Researcher: The starting design is a 65-residue minibinder: QNPSSSHYDIRIAQYFRFEGATYALVQRGDRLRAFVMYRRNGKLGMDEISVERFRRLLRRARAAQ

Its target is an Spx/MgsR family RNA polymerase-binding regulatory protein from a Myxococcales bacterium: MKRPLLLSYAACGTCKKARKWLSERGIEVDVRAIVDDPPRPSELDAWLPASGLPASKWLNTSGASYRELGGKATFDGASDERIAAMLAGDGKLVKRPVLVDEVAGLVVLVGFSEAAYSAHFEPPATLRSGKAPSAASPKPVAPSGAAATAKKPAKNPAKKAASATPESPATPAKKPAKKPAKRVP

Predicted complex (target, then binder):
Amino acid sequence: MKRPLLLSYAACGTCKKARKWLSERGIEVDVRAIVDDPPRPSELDAWLPASGLPASKWLNTSGASYRELGGKATFDGASDERIAAMLAGDGKLVKRPVLVDEVAGLVVLVGFSEAAYSAHFEPPATLRSGKAPSAASPKPVAPSGAAATAKKPAKNPAKKAASATPESPATPAKKPAKKPAKRVP
Amino acid sequence: QNPSSSHYDIRIAQYFRFEGATYALVQRGDRLRAFVMYRRNGKLGMDEISVERFRRLLRRARAAQ
Repeated sequence: MKRPLLLSYAACGTCKKARKWLSERGIEVDVRAIVDDPPRPSELDAWLPASGLPASKWLNTSGASYRELGGKATFDGASDERIAAMLAGDGKLVKRPVLVDEVAGLVVLVGFSEAAYSAHFEPPATLRSGKAPSAASPKPVAPSGAAATAKKPAKNPAKKAASATPESPATPAKKPAKKPAKRVP
Repeated sequence: QNPSSSHYDIRIAQYFRFEGATYALVQRGDRLRAFVMYRRNGKLGMDEISVERFRRLLRRARAAQ
């Protein structure tokens, strides 16, 4: 009944990836043009905490508004409060896409991550609440012999990197593309 | 320092537009901070203002409506 809401921009590559991922799985969404109808401050009031992300992770670092405000020089030192206010004041600063789903509480996904979308829309039943699922699923035959030896190959001490997957280093070097001035003499 | 919980506790407690600028009161936990975003000579700008000034400007905006 309530469809997820996807705030999207037609020329945005990650938005196209998100829409394709959803379409391939038959997930219907309401599409909202984020440039013409950006998140309202009252929406951000609910969506920022629901995302579980710092406000800095909501920034569209590829956009003109980000550059006009000073880009990395402004935003790397900015508090989350300042960034939240900037997001509320200029929707062009908001990363695209944003998915908002209210079907089972409020879930907000910022940017497109196949892992995050899959976790939300296709969760494994065993990971939902820690209940023993019907994981009594059968495979008793698994001939024991081999697997027992690979019990703990090596603990990655980088366990804390669990949530690091989706952040590409928002590289400020991304916009050298405009061959500005090759005018030689 | 508790980065994950502090960052997740941000609210836009109040906001309004007045004379071409947007004003936001942001709450993080028990702290309130106020900001203005505006366009000057075609360029975006942002400043922090006191909560007291935010509230005075809000009263002016309401009186002008």

How does the binder sit?

Modeller: Every structure and binding effect described here is predicted by computation, not measured. The binder lays four strands across a mostly helical surface. Binder A24, V26, F35, M37 and M46 cover the target's stretch from E81 to G89, while binder R28, R31 and R33 form salt bridges with target E81. On the first strand, binder I12 meets target D45; on the fourth, binder L44 rests against target L69.

Researcher: What does H7S do? That loop histidine only grazes target P54 and D80.

Modeller: It is predicted to be harmless, with no gain, so the starting design remains the current lead. Serine keeps a faint contact with target D80, and the histidine ring probably contributes little.

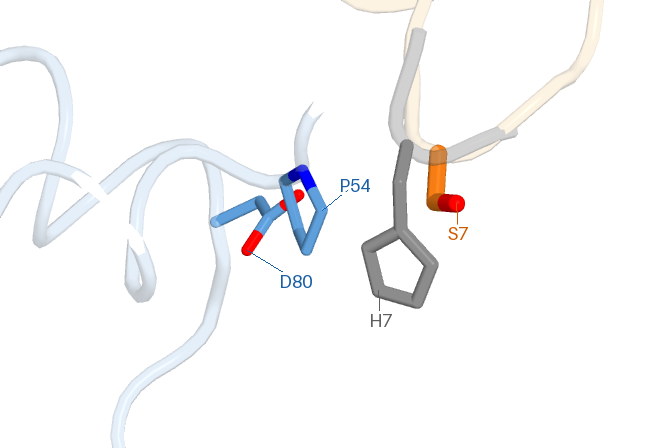
H7S beside target P54 and D80, with the old side chain gray, the new one orange and target residues blue. The close-ups each come from a single predicted structure, whose polar contacts are dashed; the discussion ignores those that don't recur across predictions.

Researcher: And I12M? The isoleucine nestles against target L44, D45, L48 and A84, and its backbone hydrogen-bonds to D45.

Modeller: This mutation is predicted to impair binding severely. Methionine keeps those contacts except the one with target L48. A beta-branched side chain may support the strand and fit this spot better than a long, flexible one.

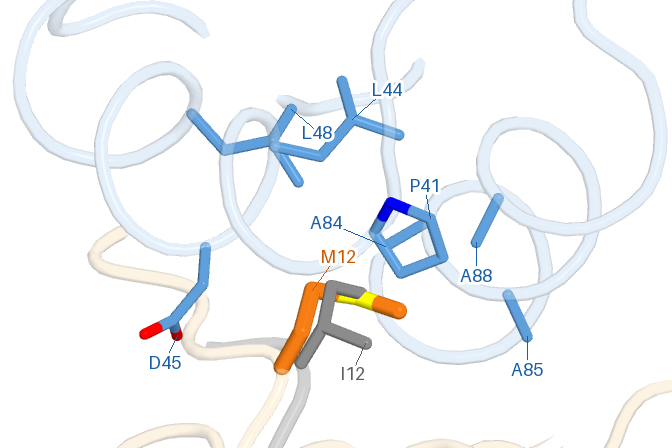
I12M among target L44, D45, L48 and A84.

Researcher: Binder R39, on the third strand, forms a salt bridge with target E68. What about R39Y?

Modeller: It is predicted to be harmless, but is not kept. The binder shifts and the tyrosine brushes target G89 and D90. Binder M37 trades target M86 and G89 for A85, and binder L44 leaves target L69. The salt bridge appears dispensable.

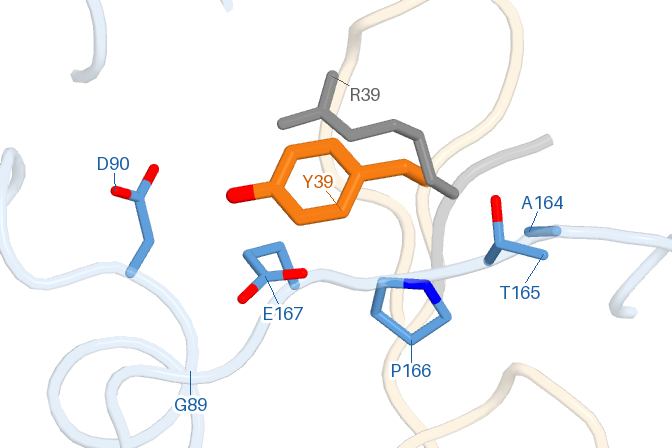
R39Y near target G89 and D90, with the old binder laid onto the new pose.

Researcher: Take V26I, R31E, F35Y and E48P together. Binder V26 and F35 touch target E81 and A85, and F35 also meets target R82. Binder R31 pairs with target E81, and binder E48 skims target R82.

Modeller: The mutant is predicted to be very harmful, and it cannot be placed reliably on the target. The new glutamate may repel target E81, and proline may disrupt the fourth strand, but no single mutation can be blamed.

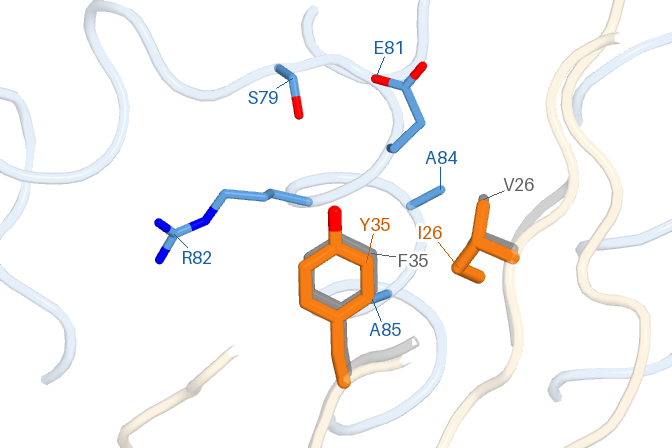
F35Y and V26I with target E81, R82 and A85.

Researcher: Binder M46 lies on the fourth strand against target R82, A85 and M86. How does M46F fare?

Modeller: It is predicted to improve binding and becomes the current lead. Phenylalanine covers the same residues, and binder L44 gains packing and a backbone hydrogen bond with target E68, although binder R33 approaches the like-charged target R82. The rigid ring probably fills this largely nonpolar patch better.

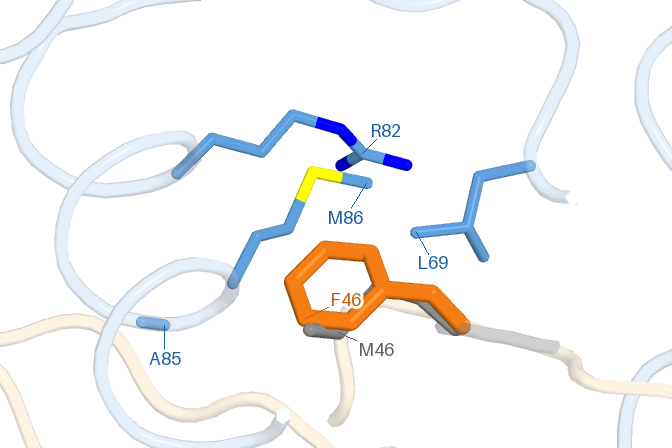
M46F with target L69, R82, A85 and M86, the old binder overlaid on the new pose.

Researcher: What about I12S? The isoleucine now touches target P41, L44 and D45, keeping its backbone hydrogen bond.

Modeller: Serine is predicted to be very harmful, leaving no dependable binding arrangement. It is small and polar, yet nonpolar methionine also fares badly, which suggests that isoleucine's shape matters along with its hydrophobicity.

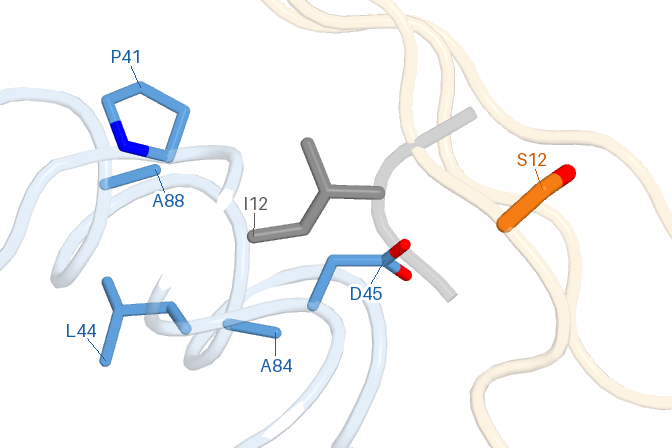
I12S near target P41, L44 and D45, with the mutant laid onto the earlier pose.

Researcher: And F46L, replacing the ring that covers target R82, A85 and M86?

Modeller: That is predicted to impair binding, so phenylalanine stays. Leucine reaches the same residues and adds a backbone hydrogen bond to target R82, but the binder moves and its L44 loses the hydrogen bond to target E68. Like methionine, leucine may offer too little flat surface.

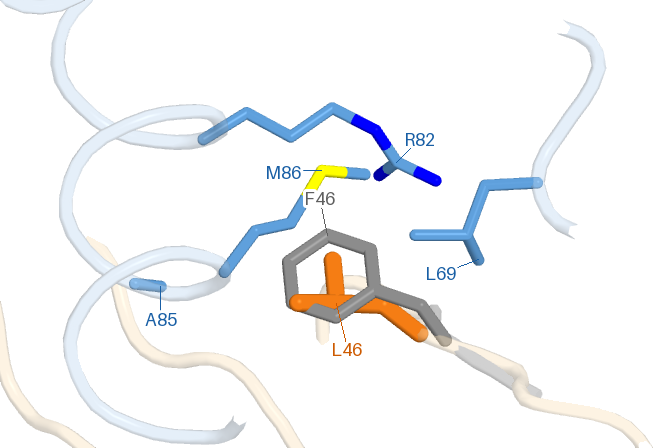
F46L against target L69, R82, A85 and M86.

Researcher: Consider F16H, A21M, L44N and E48K. Binder F16 and A21 have no lasting target contacts, binder L44 engages target E68 and L69, and binder E48 now forms a salt bridge with target R82.

Modeller: Together they are predicted to impair binding greatly, and the binder's position becomes uncertain. Asparagine removes nonpolar surface and lysine puts a positive charge near target R82. Either could matter, as could effects on the fold.

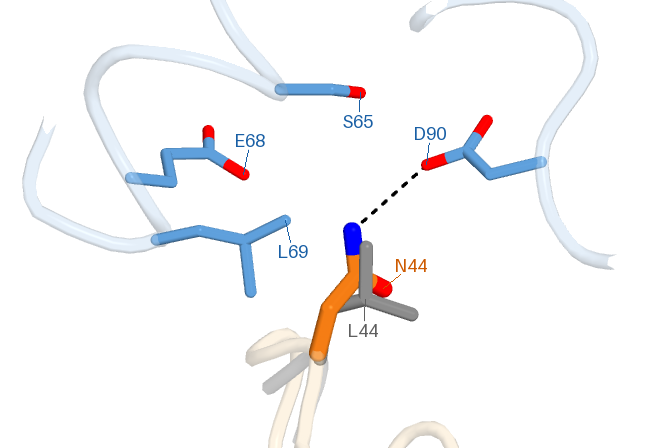
L44N with target S65, E68, L69 and D90.

Researcher: What of R31T, M37Q, Y38Q and R40E, all on the third strand? Binder R31 pairs with target E81, and binder M37 covers target M86, G89 and D90. The other two have no regular partners on the target.

Modeller: This set is predicted to be harmful. The threonine loses the salt bridge, and the glutamine at 37 only skims target M86 and G89. A shift brings binder R11 against target P49 and binder I12 against target L48 and A84, apparently without making up for the losses. The individual effects cannot be separated.

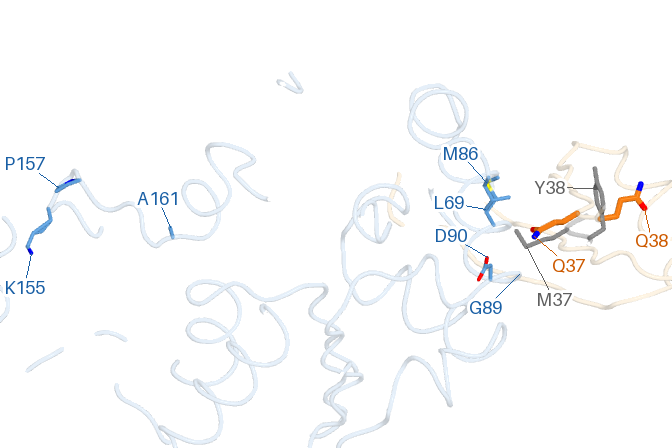
M37Q and Y38Q near target M86, G89 and D90.

Researcher: Binder D47, on the fourth strand, makes no consistent contact with the target. Does D47R matter?

Modeller: The charge reversal is predicted to be harmless, and the current lead is unchanged. The binder shifts, but arginine finds no stable partner either, which may explain the tolerance.

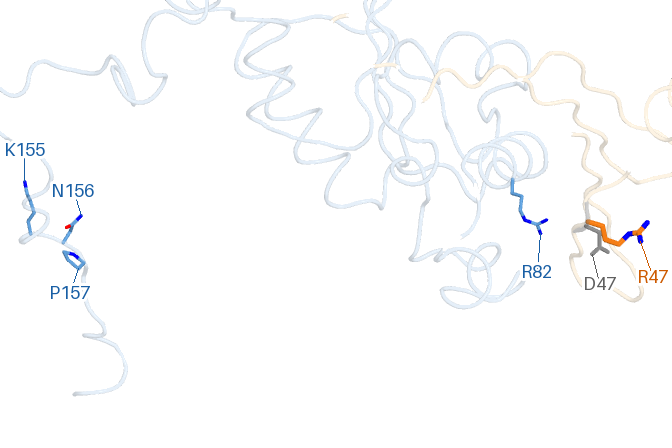
D47R with target R82, K155, N156 and P157.

Researcher: L57, in the binder's helix, also sits off the interface. What happens with L57E?

Modeller: It is predicted to be helpful and is carried forward with M46F. The glutamate stays off the target, but the binder resettles. Its Y8 reaches target P49, and its Y15 meets target A88 and hydrogen-bonds to that backbone. Binder R11 loses its salt bridge to target D45, while binder V26 and R33 lose packing against target A85 and E81, respectively. The effect seems indirect, and the contacts do not explain it.

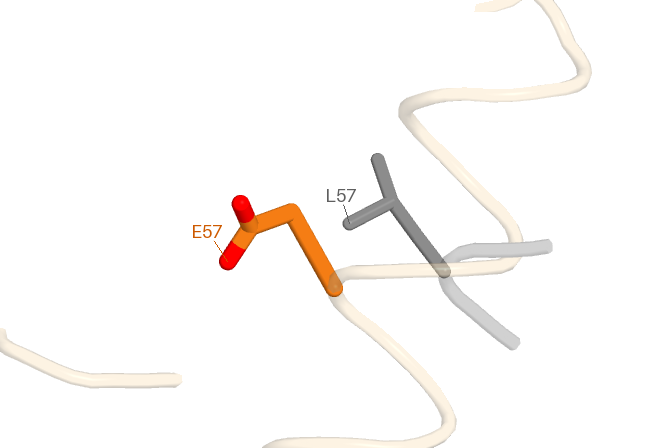
L57E, with no target residue close enough to be drawn.

Researcher: How about Y15F, R31M, L44M and E48F? Binder Y15 touches target P41 and A88, and binder L44 touches target S65, E68 and L69. Binder R31 is now disengaged, and binder E48 just brushes target R82.

Modeller: The combination is predicted to be strongly harmful. Phenylalanine at 15 keeps its packing and adds target G89, but lacks the hydroxyl to bond with target A88. Methionine at 44 loses target S65 and the hydrogen bond to E68, and binder R33 loses its bond to target S79. These missing hydrogen bonds may contribute, though no mutation is tested alone.

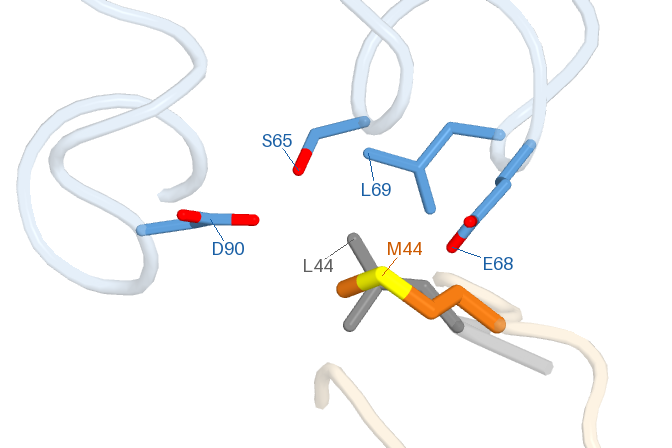
L44M beside target S65, E68, L69 and D90.

Researcher: Take H7Y, I10M, A24F and V26I together. Binder H7 is now free of the target, and binder I10 touches target D80 and E81. On the second strand, A24 grazes target A85 and V26 meets target E81.

Modeller: This mutant is predicted to improve binding, and all four mutations join the current lead. In a shifted pose, binder Y7 lies among target L48, P49, L53, P54, A55 and D80, hydrogen-bonding to the backbones of L53 and A55. Binder M10 keeps the isoleucine's partners, binder F24 spans target A85, A88 and G89, and binder I26 touches target E81 and A85. Binder Y8 and Y15 give up their recently gained contacts. The new rings plausibly fill unused space, since alanine and glycine leave room on a helix face, but the credit belongs to the group.

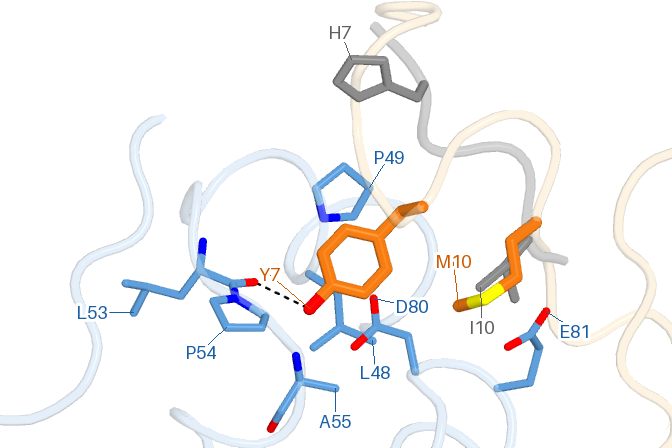
H7Y and I10M with target L53, P54, A55, D80 and E81, the old binder laid onto the new pose.

Researcher: Binder R28, on the second strand, has a salt bridge with target E81. What does R28Y do?

Modeller: It is predicted to impair binding sharply. Tyrosine still leans on target E81, and binder M10 reaches target A84 as the pose changes. A neutral ring probably cannot replace the positive charge beside that glutamate.

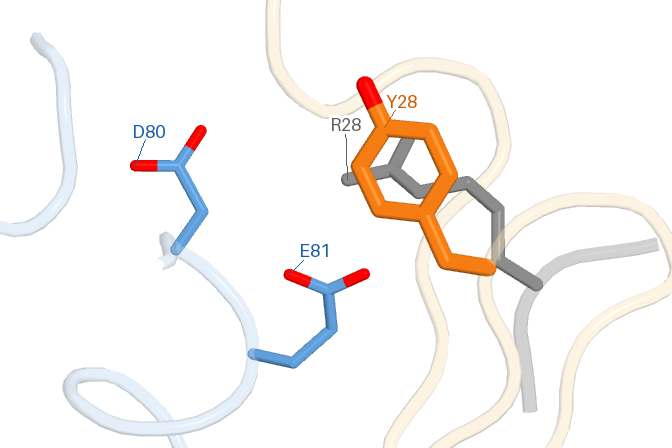
R28Y next to target D80 and E81.

Researcher: And G45A, where the fourth strand lightly meets target L69?

Modeller: The added methyl group is predicted to be harmless, though it is not adopted. The contact stays faint, and binder L44 picks up target D90. There seems to be room for alanine but little for it to grip.

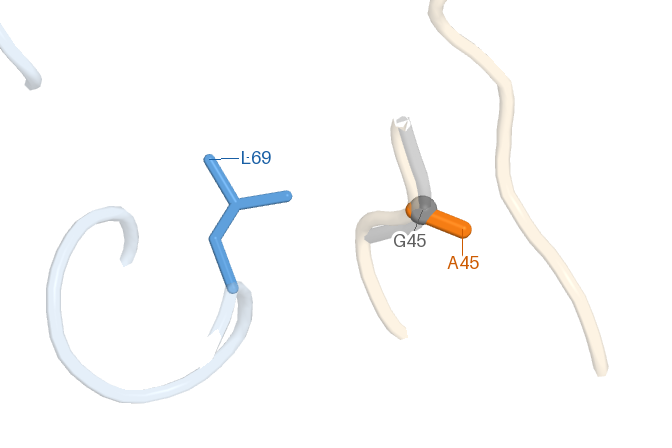
G45A near target L69, with the old binder overlaid on the new pose.

Researcher: Binder F46 still covers target R82, A85 and M86. What about F46Y?

Modeller: Tyrosine is predicted to be very harmful here. It keeps those neighbours and hydrogen-bonds to the backbone of target R82, but the binder moves. Despite added packing elsewhere, binder S6 and Y7 lose hydrogen bonds to target D80 and A55, respectively. Accommodating the hydroxyl may pull the wider interface out of alignment.

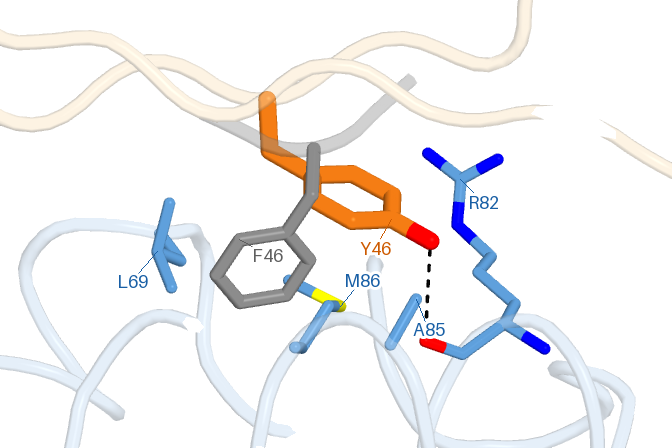
F46Y with target L69, R82, A85 and M86.

Researcher: Binder E48 has only a glancing contact with target R82. How does E48W fare?

Modeller: It is predicted to impair binding severely, and no trustworthy placement emerges. So light a contact does not explain that. Still, every mutant replacing this glutamate fares badly, so its charge may suit the nearby target arginine or support the binder's fold.

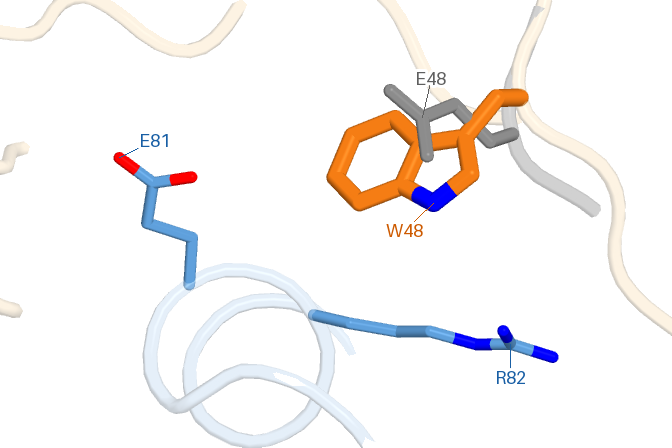
E48W near target E81 and R82.

Researcher: Consider S5Y, I12Y, I26H and M37H. Binder S5 is in a loop with no settled target contact, and binder I12 touches target P41 and bonds to D45. Binder I26 meets target E81 and A85, and binder M37 covers target M86, G89 and D90.

Modeller: These are predicted to be very harmful together, with no reliable bound structure. Three aliphatic interface residues become rings with polar groups, which may fit poorly, although their shares of the damage are unknown.

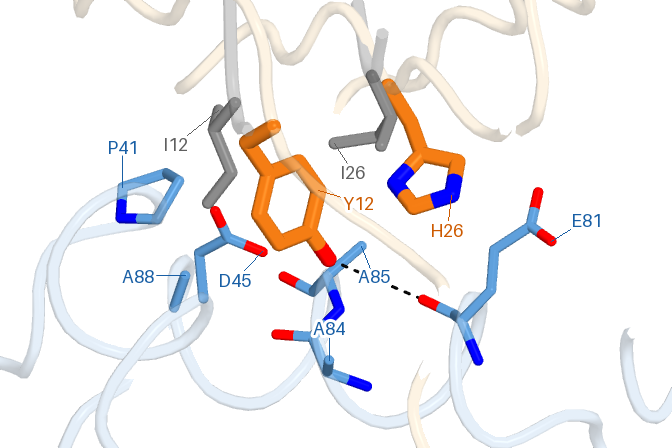
I12Y and I26H among target P41, D45, E81 and A85.

Researcher: Which design comes out best overall?

Modeller: The one carrying H7Y, I10M, A24F, V26I, M46F and L57E. Together these are predicted to improve binding greatly over the start, with a confidently modelled interface. Its sequence is: QNPSSSYYDMRIAQYFRFEGATYFLIQRGDRLRAFVMYRRNGKLGFDEISVERFRRELRRARAAQ

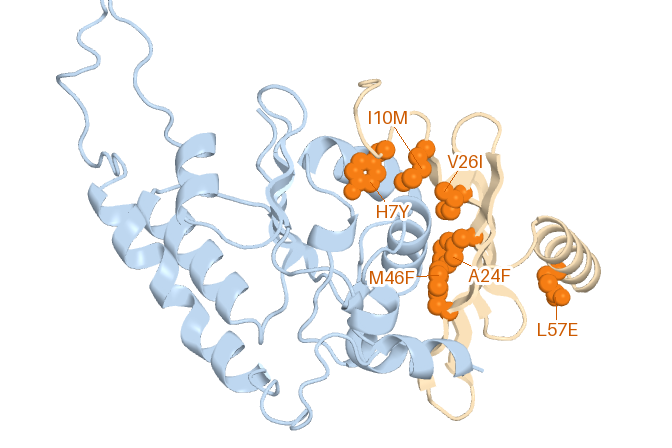
The final complex, with the target pale blue, the binder pale orange and side chains that differ from the start as orange spheres.

Researcher: So what does this target want from a binder?

Modeller: The predictions favor a nonpolar sheet face over the target's E81 to G89 helix, made of binder F24, I26, F35, M37 and F46. At binder position 46, phenylalanine does better than methionine, leucine or tyrosine. They also favor positive charge beside target E81, supplied by binder R28 and R33. At the edges, binder I12 and L44 combine aliphatic packing with backbone hydrogen bonds to target D45 and E68, respectively. Binder Y7 reaches the backbone of target L53 and A55, though its benefit, like that of binder M10, F24 and I26, is seen only in combination.

The predictions argue against replacing binder I12, removing the charge at binder R28, adding a hydroxyl to binder F46 or putting tryptophan at binder position 48. Less directly, they disfavor polar replacements for binder M37 and L44. An extra hydrogen bond appears to be a poor trade when it disturbs the fit elsewhere.